Designing a nanobody against an HP0268 domain-containing protein

The target is an HP0268 domain-containing protein from an unclassified Helicobacter, possibly a single domain of it: MELKLAKKELEDEQQTISLKEIQNQVETNGSATFYLDNDNPIKDIQKMRATLDKNLKSVHLNELRYGIDKNSFLYELHIINY

The starting nanobody, numbered sequentially along its chain: QVQLVESGGGLVQAGGSLRLSCAASGFIFNIFRMYWYRQAPGKEREWVAAISSNGSSTEYADSVKGRFTISRDNAKNTVYLQMNSLKPEDTAVYYCYVPYFGSYWGQGTQVTVSA

Folding the sequences together gives this model.
């Protein structure tokens, strides 16, 4: 289960992040935020969120708009673990 | 080019206060969450505080709740950490962090709290 990370430049290589990597970063750091590409299927993002909610106290998913075009947005995934 | 520059660290006695600043440039500051982390010698870097893009939501590690306050001024592209009631265990290098495209860290500012 991997999601596409937002790219800085259109020609950059597509990077991904797994559920395990997200969990490890949150457990290590106590809090983490990930910006996910708009090209991720929403059902995959929702599945990732649902899995994280089982073990983490605060999981927030937001749509972050940076332009007027329908595709000018990112998903913000913000997580806190005590 | 993303830059985060922390300042305001120093030596302070227990019970004292310091205010850290982080000047940000090279990205659209007002749409991203900002973080403070710290790292004490021989320890892993740990989360201290986080603030939402417009400043309406703040979160703190349990060890600093009620003593530290994160804030931001989006007109000045700056994040602050007000640290009150400082304890020796707060001694660390404090880092400003933005999880923007590959995660960017500042150089850190040293805070030393003497007994």
């Amino acid at each position: 289960m991997e999601l596409k990370l937002a790219k800085k430049e259109l020609e950059d290589e597509q990077q991904t992040i797994s559920l395990k990597e997200i969990q490890n970063q949150v457990e290590t750091n106590g809090s983490a935020t990930f910006y996910l590409d708009n090209d991720n299927p929403i059902k995959d993002i929702q599945k990732m969120r649902a899995t994280l909610d089982k073990n983490l106290k605060s999981v927030h998913l937001n749509e972050l708009r940076y332009g007027i075009d329908k595709n000018s947005f990112l998903y913000e995934l913000h997580i806190i673990n005590y | 080019q993303v830059q985060l520059v922390e300042s305001g660290g120093g030596l302070v006695q227990a019970g004292g206060s310091l205010r850290l600043s982080c000047a940000a440039s090279g990205f659209i500051f007002n749409i991203f969450r900002m973080y403070w982390y710290r790292q004490a010698p021989g320890k892993e870097r740990e989360w201290v505080a986080a603030i939402s893009s417009n400043g309406s939501s703040t979160e703190y590690a349990d060890s600093v709740k009620g003593r530290f306050t994160i804030s931001r001024d989006n007109a000045k592209n700056t994040v602050y950490l007000q640290m009150n009631s400082l304890k020796p265990e707060d001694t660390a290098v404090y880092y400003c962090y933005v999880p923007y495209f590959g995660s960017y860290w500042g150089q850190g500012t040293q805070v030393t709290v003497s007994a």

All structures and effects here come from a structure prediction model, and real binding may differ.

Round 1. Problem: What do I31Q in the binder's CDR1 loop and F101L in its CDR3 loop do together? Solution: Predicted binding is much weaker, so the start remains the working design. There, Ile31 grazes the target's Leu64 and Tyr66, while Phe101 rests against the target loop formed by Ala6, Lys7 and Lys8. The variant cannot be docked reliably. Losing hydrophobic surface at either site could be responsible.

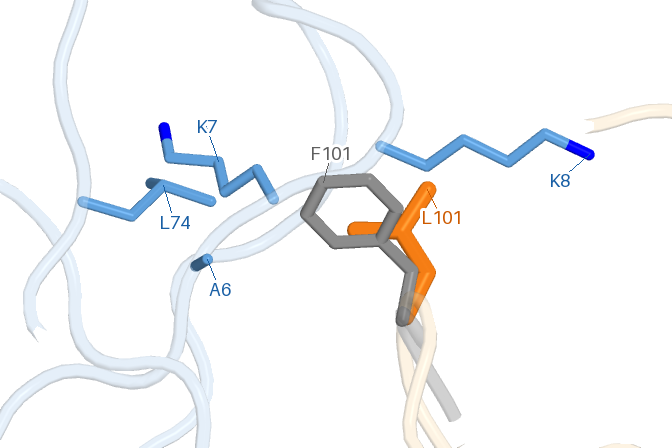
F101L laid onto the earlier design's pose near target Ala6, Lys7, Lys8 and Leu74, with the old side chain gray, the new one orange and target residues blue. Here and below, any dashes link polar atoms that lie close in one sampled model; some don't hold up in repeat predictions, and the text doesn't count them.

Round 2. Problem: How does F101L fare alongside P99L, also in CDR3? Solution: The pair ranks far lower and is dropped. Binder Pro99 sits against target Thr33 and Tyr35, and its rigid ring may help shape the loop that carries Phe101. Again the model finds no dependable binding position. F101L is common to both rounds, which makes it a suspect, but neither round isolates it.

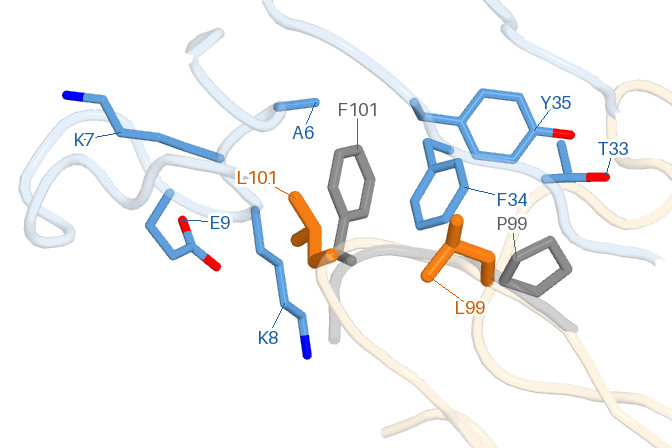
P99L and F101L laid onto the earlier design's pose, with target Ala6, Lys7, Lys8, Thr33 and Tyr35.

Round 3. Problem: What happens with Y100L in CDR3? Solution: Predicted binding is much stronger, and this becomes the working design. Tyr100 only brushes target Lys8, whereas Leu100 settles against target Tyr35, whose ring plausibly suits a compact hydrophobic partner.

The wider interface shifts too. Binder Phe32 gains contact with target Leu64, binder Trp47 trades target Ile80 for Asn29, and binder Glu59 gains a hydrogen bond to target Ser31. Binder Tyr35 and Tyr37 lose their hydrogen bonds to target His78 and the target Ser31 backbone, respectively.

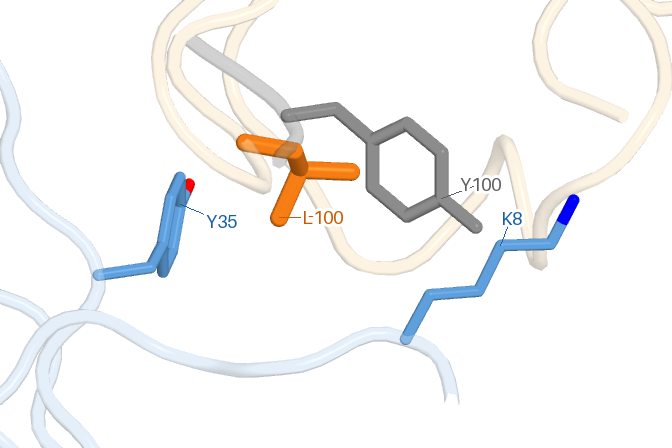
Y100L with target Lys8 and Tyr35.

Round 4. Problem: What comes of R33Y in CDR1 with S53G in CDR2? Solution: The predicted effect is positive, and both are carried forward. Binder Arg33 forms a salt bridge with target Glu76. Tyr33 gives this up but lies against Glu76 instead, keeping the contacts with target Thr33 and His78, the hydrogen bond to His78 and the backbone hydrogen bond to target Tyr35. A broad ring may suit these strands better than a flexible charged chain. Neither Ser53 nor Gly53 consistently meets the target, but glycine could alter its loop, so the credit cannot be divided.

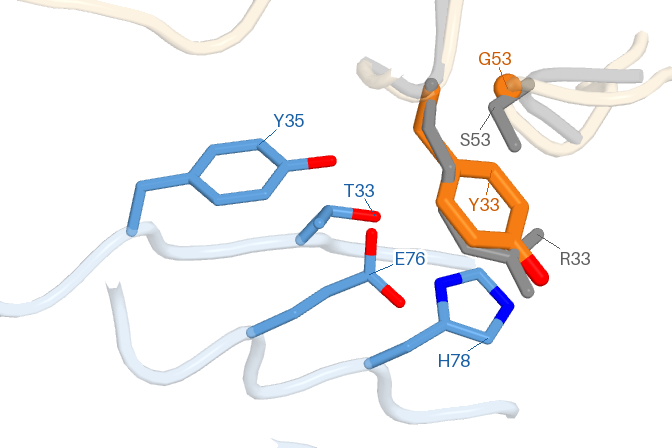
R33Y and S53G with target Thr33, Tyr35, Glu76 and His78.

Round 5. Problem: How does the binder respond to F101E? Solution: The variant scores below the working design and is set aside. Glu101 touches target Lys8 and hydrogen-bonds to its backbone, and binder Val2 also reaches Lys8. However, the phenylalanine's contacts with target Ala6 and Lys7 disappear, and the new negative charge lands near target Asp12. Lost packing and repulsion probably outweigh the gains.

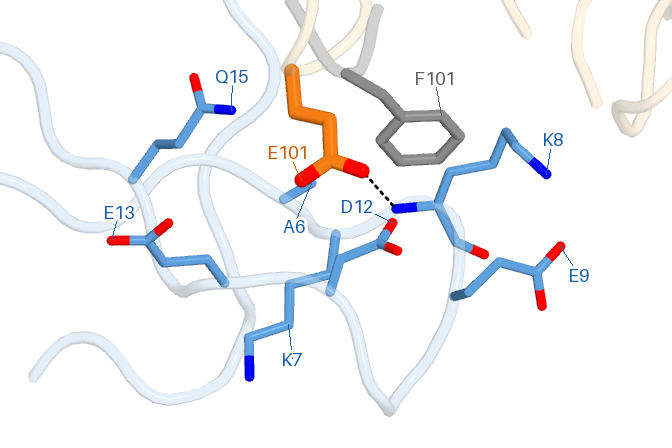
F101E with target Ala6, Lys7, Lys8 and Asp12.

Round 6. Problem: What does I31L do in CDR1? Solution: It is predicted to be helpful and joins the working design. Binder Ile31 now rests on target Leu64, while Leu31 engages both Leu64 and Tyr66. The two side chains are equally large, but leucine branches farther from the backbone, which seems to let it cover more of this hydrophobic patch.

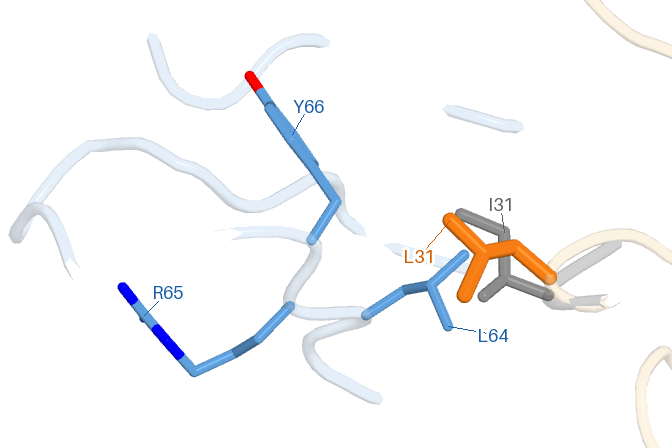
I31L with target Leu64, Arg65 and Tyr66.

Round 7. Problem: What is the effect of G26K, at the start of CDR1? Solution: Predicted binding is weaker, so Gly26 stays. The glycine has no regular partner on the target, and Lys26 only skims target Lys8. So faint a contact explains little, though the loop may prefer the backbone freedom of glycine.

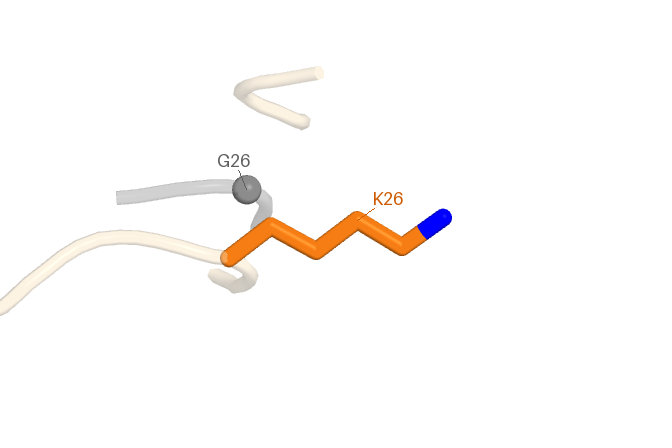
G26K, with no target residue close enough to be drawn.

Round 8. Problem: How do N54A in CDR2 and L100Y in CDR3 fare together? Solution: They rank lower, and neither is kept. Binder position 54 makes no lasting target contact as asparagine or alanine. The restored Tyr100 leans on target Lys8 and gives up the leucine's contact with target Tyr35. Given round 3, that is the likelier cause, though N54A may contribute.

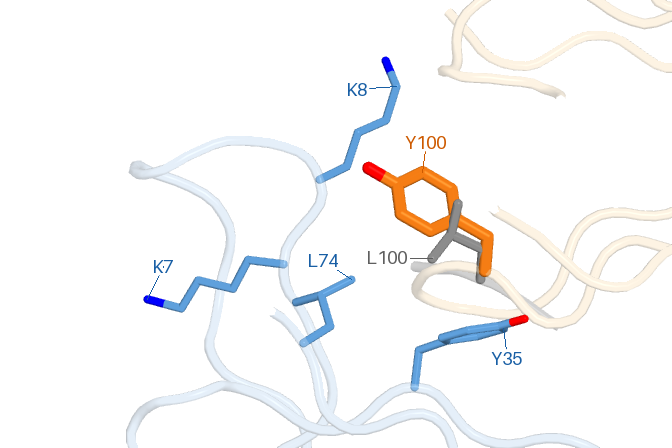
L100Y with target Lys7, Lys8, Tyr35 and Leu74.

Round 9. Problem: What follows from F32L in CDR1 with E59D in CDR2? Solution: The predicted effect is negative, leaving the working design unchanged. Binder Phe32 spans target Tyr35, Leu64 and Leu74, but Leu32 reaches only Tyr35. Binder Asp59 keeps the glutamate's hydrogen bond to target His78 and contact with Ile80, yet loses its hydrogen bond to Ser31. Binder Tyr35 also swaps a hydrogen bond to the target Ala32 backbone for one to His78. Both new side chains are shorter, and either loss of reach could matter.

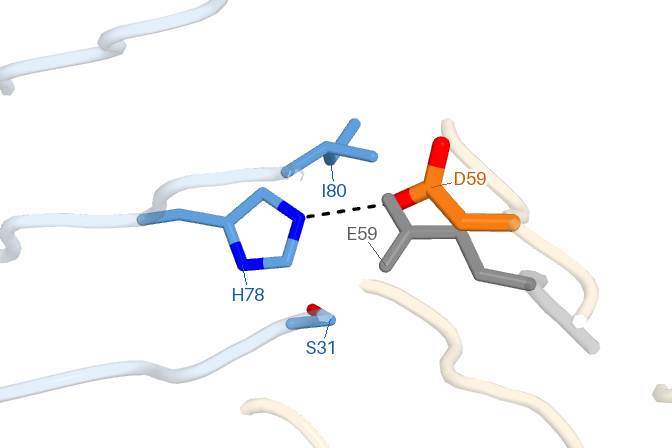
E59D with target Ser31, His78 and Ile80.

Round 10. Problem: What does the binder make of F101N? Solution: The substitution is predicted to be harmful and is discarded. Where Phe101 covers target Ala6, Lys7 and Lys8, the small, polar Asn101 only glances off target Leu5, Ala6 and Gln15. Binder Leu100 also loses target Tyr35, and binder Trp47 loses target Asn29, suggesting that the phenylalanine helps seat other parts of the interface.

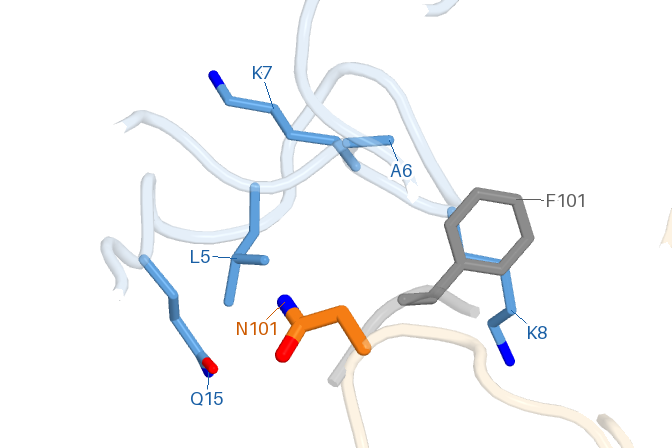
F101N with target Leu5, Ala6, Lys7, Lys8 and Gln15.

Round 11. Problem: And what about F101W? Solution: Tryptophan scores below phenylalanine, which stays. Trp101 keeps target Lys8 but misses Ala6 and Lys7, and binder Trp47 again parts from target Asn29. Being aromatic is apparently not enough, and the larger ring system may fit this target loop less closely.

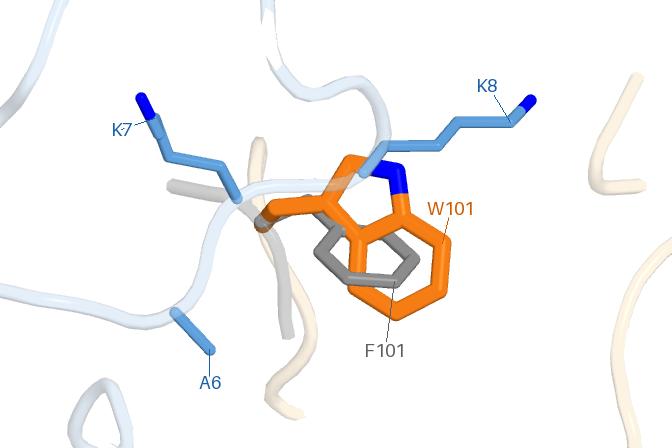
F101W with target Ala6, Lys7 and Lys8.

Round 12. Problem: What happens when CDR1 takes L31I and Y35E? Solution: Predicted binding is far weaker, and both are dropped. Binder Tyr35 lies across target Ser31, Ala32 and Thr33, hydrogen-bonding to the Ser31 and Thr33 side chains and the Ala32 and Thr33 backbone. The variant yields no trustworthy complex. Returning to Ile31 undoes round 6, but earlier designs dock with it, so replacing this well-connected ring with a charge is probably the larger problem.

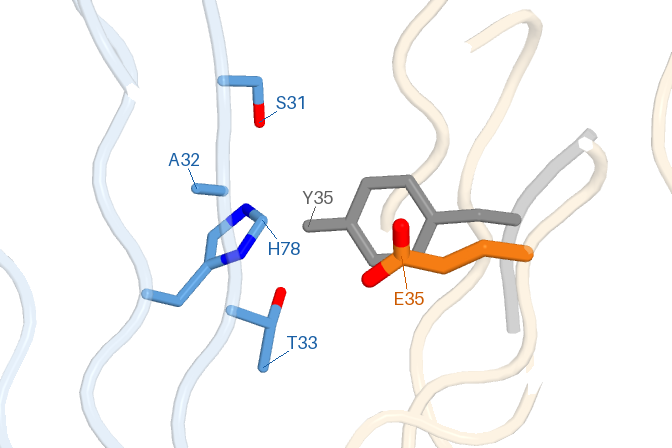
Y35E with target Ser31, Ala32, Thr33 and His78.

Round 13. Problem: How does F101V compare with the working design? Solution: It ranks far lower and is not adopted. Val101 contacts target Leu5 instead of Ala6, Lys7 and Lys8, and neighboring Leu100 comes away from target Tyr35. Valine is hydrophobic but seems too short to stand in for the flat ring.

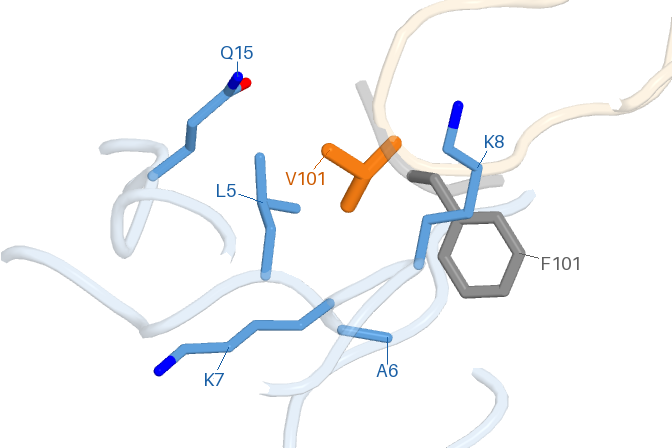
F101V with target Leu5, Ala6, Lys7 and Lys8.

Round 14. Problem: What does E59H do in CDR2? Solution: The predicted effect is strongly negative, so Glu59 remains. The glutamate hydrogen-bonds to target Ser31 and His78 while resting on Ile80. With histidine, the model cannot place the binder with confidence. A stiffer, mostly neutral ring may be unable to bridge those polar partners as a flexible acid does.

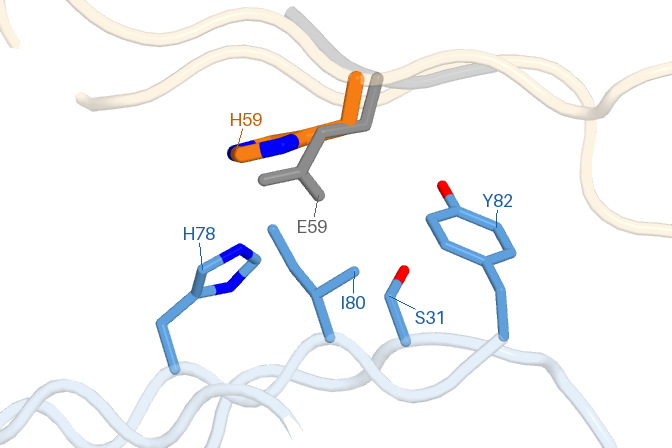
E59H with target Ser31, His78, Ile80 and Tyr82.

Round 15. Problem: What results from L100Y with S103G, both in CDR3? Solution: Predicted binding is weaker, and the working design stands. Tyr100 replaces the leucine's firm contact with target Tyr35 with light touches on target Lys8, Tyr35 and Leu74. Binder position 103 has no persistent target contact either way. S103G is not tested alone, but the result agrees with rounds 3 and 8 in favoring Leu100.

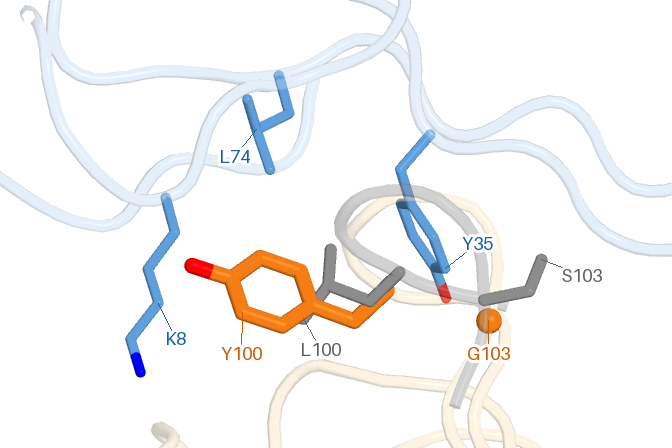
L100Y and S103G with target Lys8, Tyr35 and Leu74.

Round 16. Problem: How do G26D in CDR1 and F101Y in CDR3 perform together? Solution: The pair scores far below the working design and is left behind. Unlike the glycine, binder Asp26 forms a salt bridge with target Lys8. Tyr101 keeps target Ala6 and Lys7 but loses Lys8, and binder Trp47 loses target Asn29. Either substitution could be at fault, and the new salt bridge does not rescue the pair.

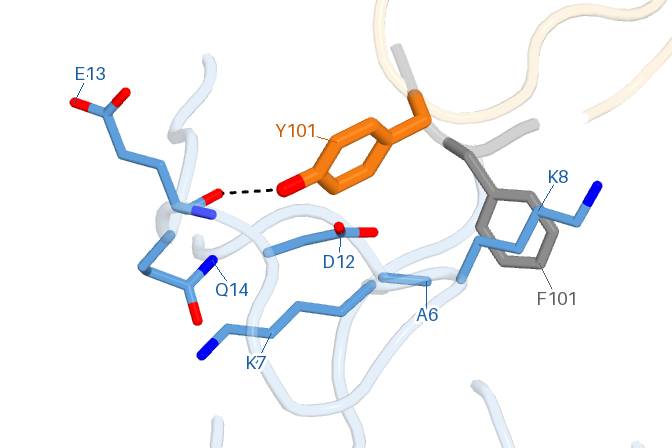
F101Y with target Ala6, Lys7, Lys8 and Asp12.

Round 17. Problem: What is the effect of N30S in CDR1? Solution: It is predicted to be harmless, ranking about level with the working design, which keeps Asn30. Neither side chain reliably engages the target, so exchanging one small polar residue for another plausibly changes little.

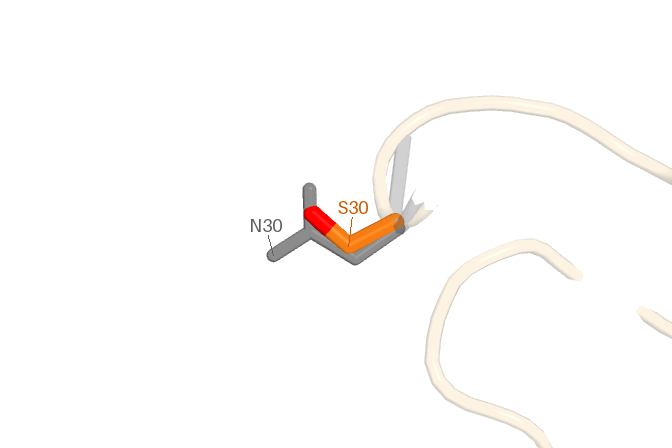
N30S, with no target residue close enough to be drawn.

Round 18. Problem: What does A50Q do in CDR2? Solution: It is predicted to be very harmful, and Ala50 stays. The alanine just grazes target Ser31, and with glutamine no convincing complex emerges. The longer side chain may crowd a spot where binder Tyr35, Trp47 and Glu59 already meet that serine.

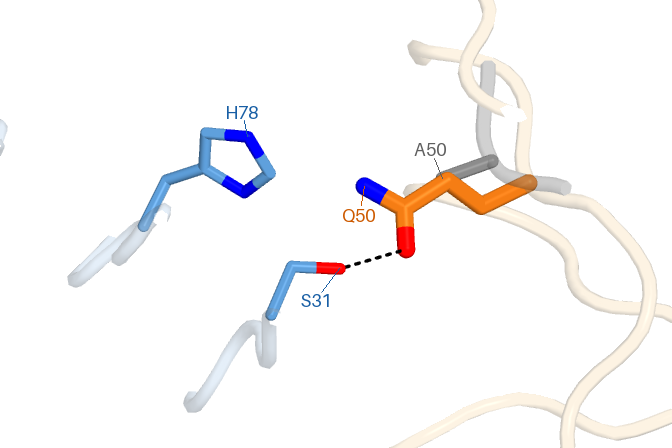
A50Q with target Ser31 and His78.

The best design overall is the one from round 6, carrying I31L, R33Y, S53G and Y100L. Its modelled interface is confident, and its predicted binding is much stronger than that of the start.

The final sequence: QVQLVESGGGLVQAGGSLRLSCAASGFIFNLFYMYWYRQAPGKEREWVAAISGNGSSTEYADSVKGRFTISRDNAKNTVYLQMNSLKPEDTAVYYCYVPLFGSYWGQGTQVTVSA

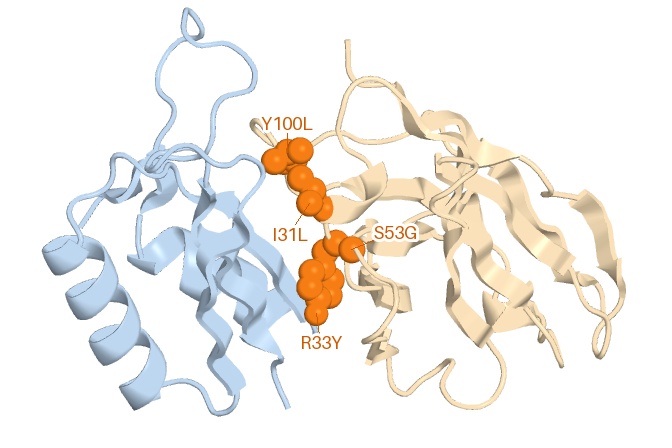
The whole final complex, with the target pale blue, the binder pale orange and the side chains that differ from the start as orange spheres.

So what does this target want? The predictions favor aromatic and hydrophobic side chains laid across its strands, supported by hydrogen bonds. Binder Tyr35 follows target Ser31, Ala32 and Thr33, while binder Tyr33, adopted together with Gly53, covers target Thr33, Glu76 and His78. Binder Leu31 suits target Leu64 and Tyr66, and binder Phe32, Pro99 and Leu100 gather around target Tyr35. Of these, the two leucines are each supported by a single substitution.

The predictions also favor a long acidic side chain at binder position 59, reaching target Ser31 and His78, and phenylalanine at 101, the only residue tried there that is seen to cover target Ala6, Lys7 and Lys8 together. Framework Tyr37 and Trp47 contact the target around Asn29, though neither is varied.

The changes to avoid, by these predictions, are replacing Phe101, restoring Tyr100, putting histidine at 59 or glutamine at 50, and adding lysine at 26. Glutamate at 35 and shorter side chains at 32 and 59 also look unfavorable, though they appear only in pairs. Throughout, close fit seems to count for more than an added charge.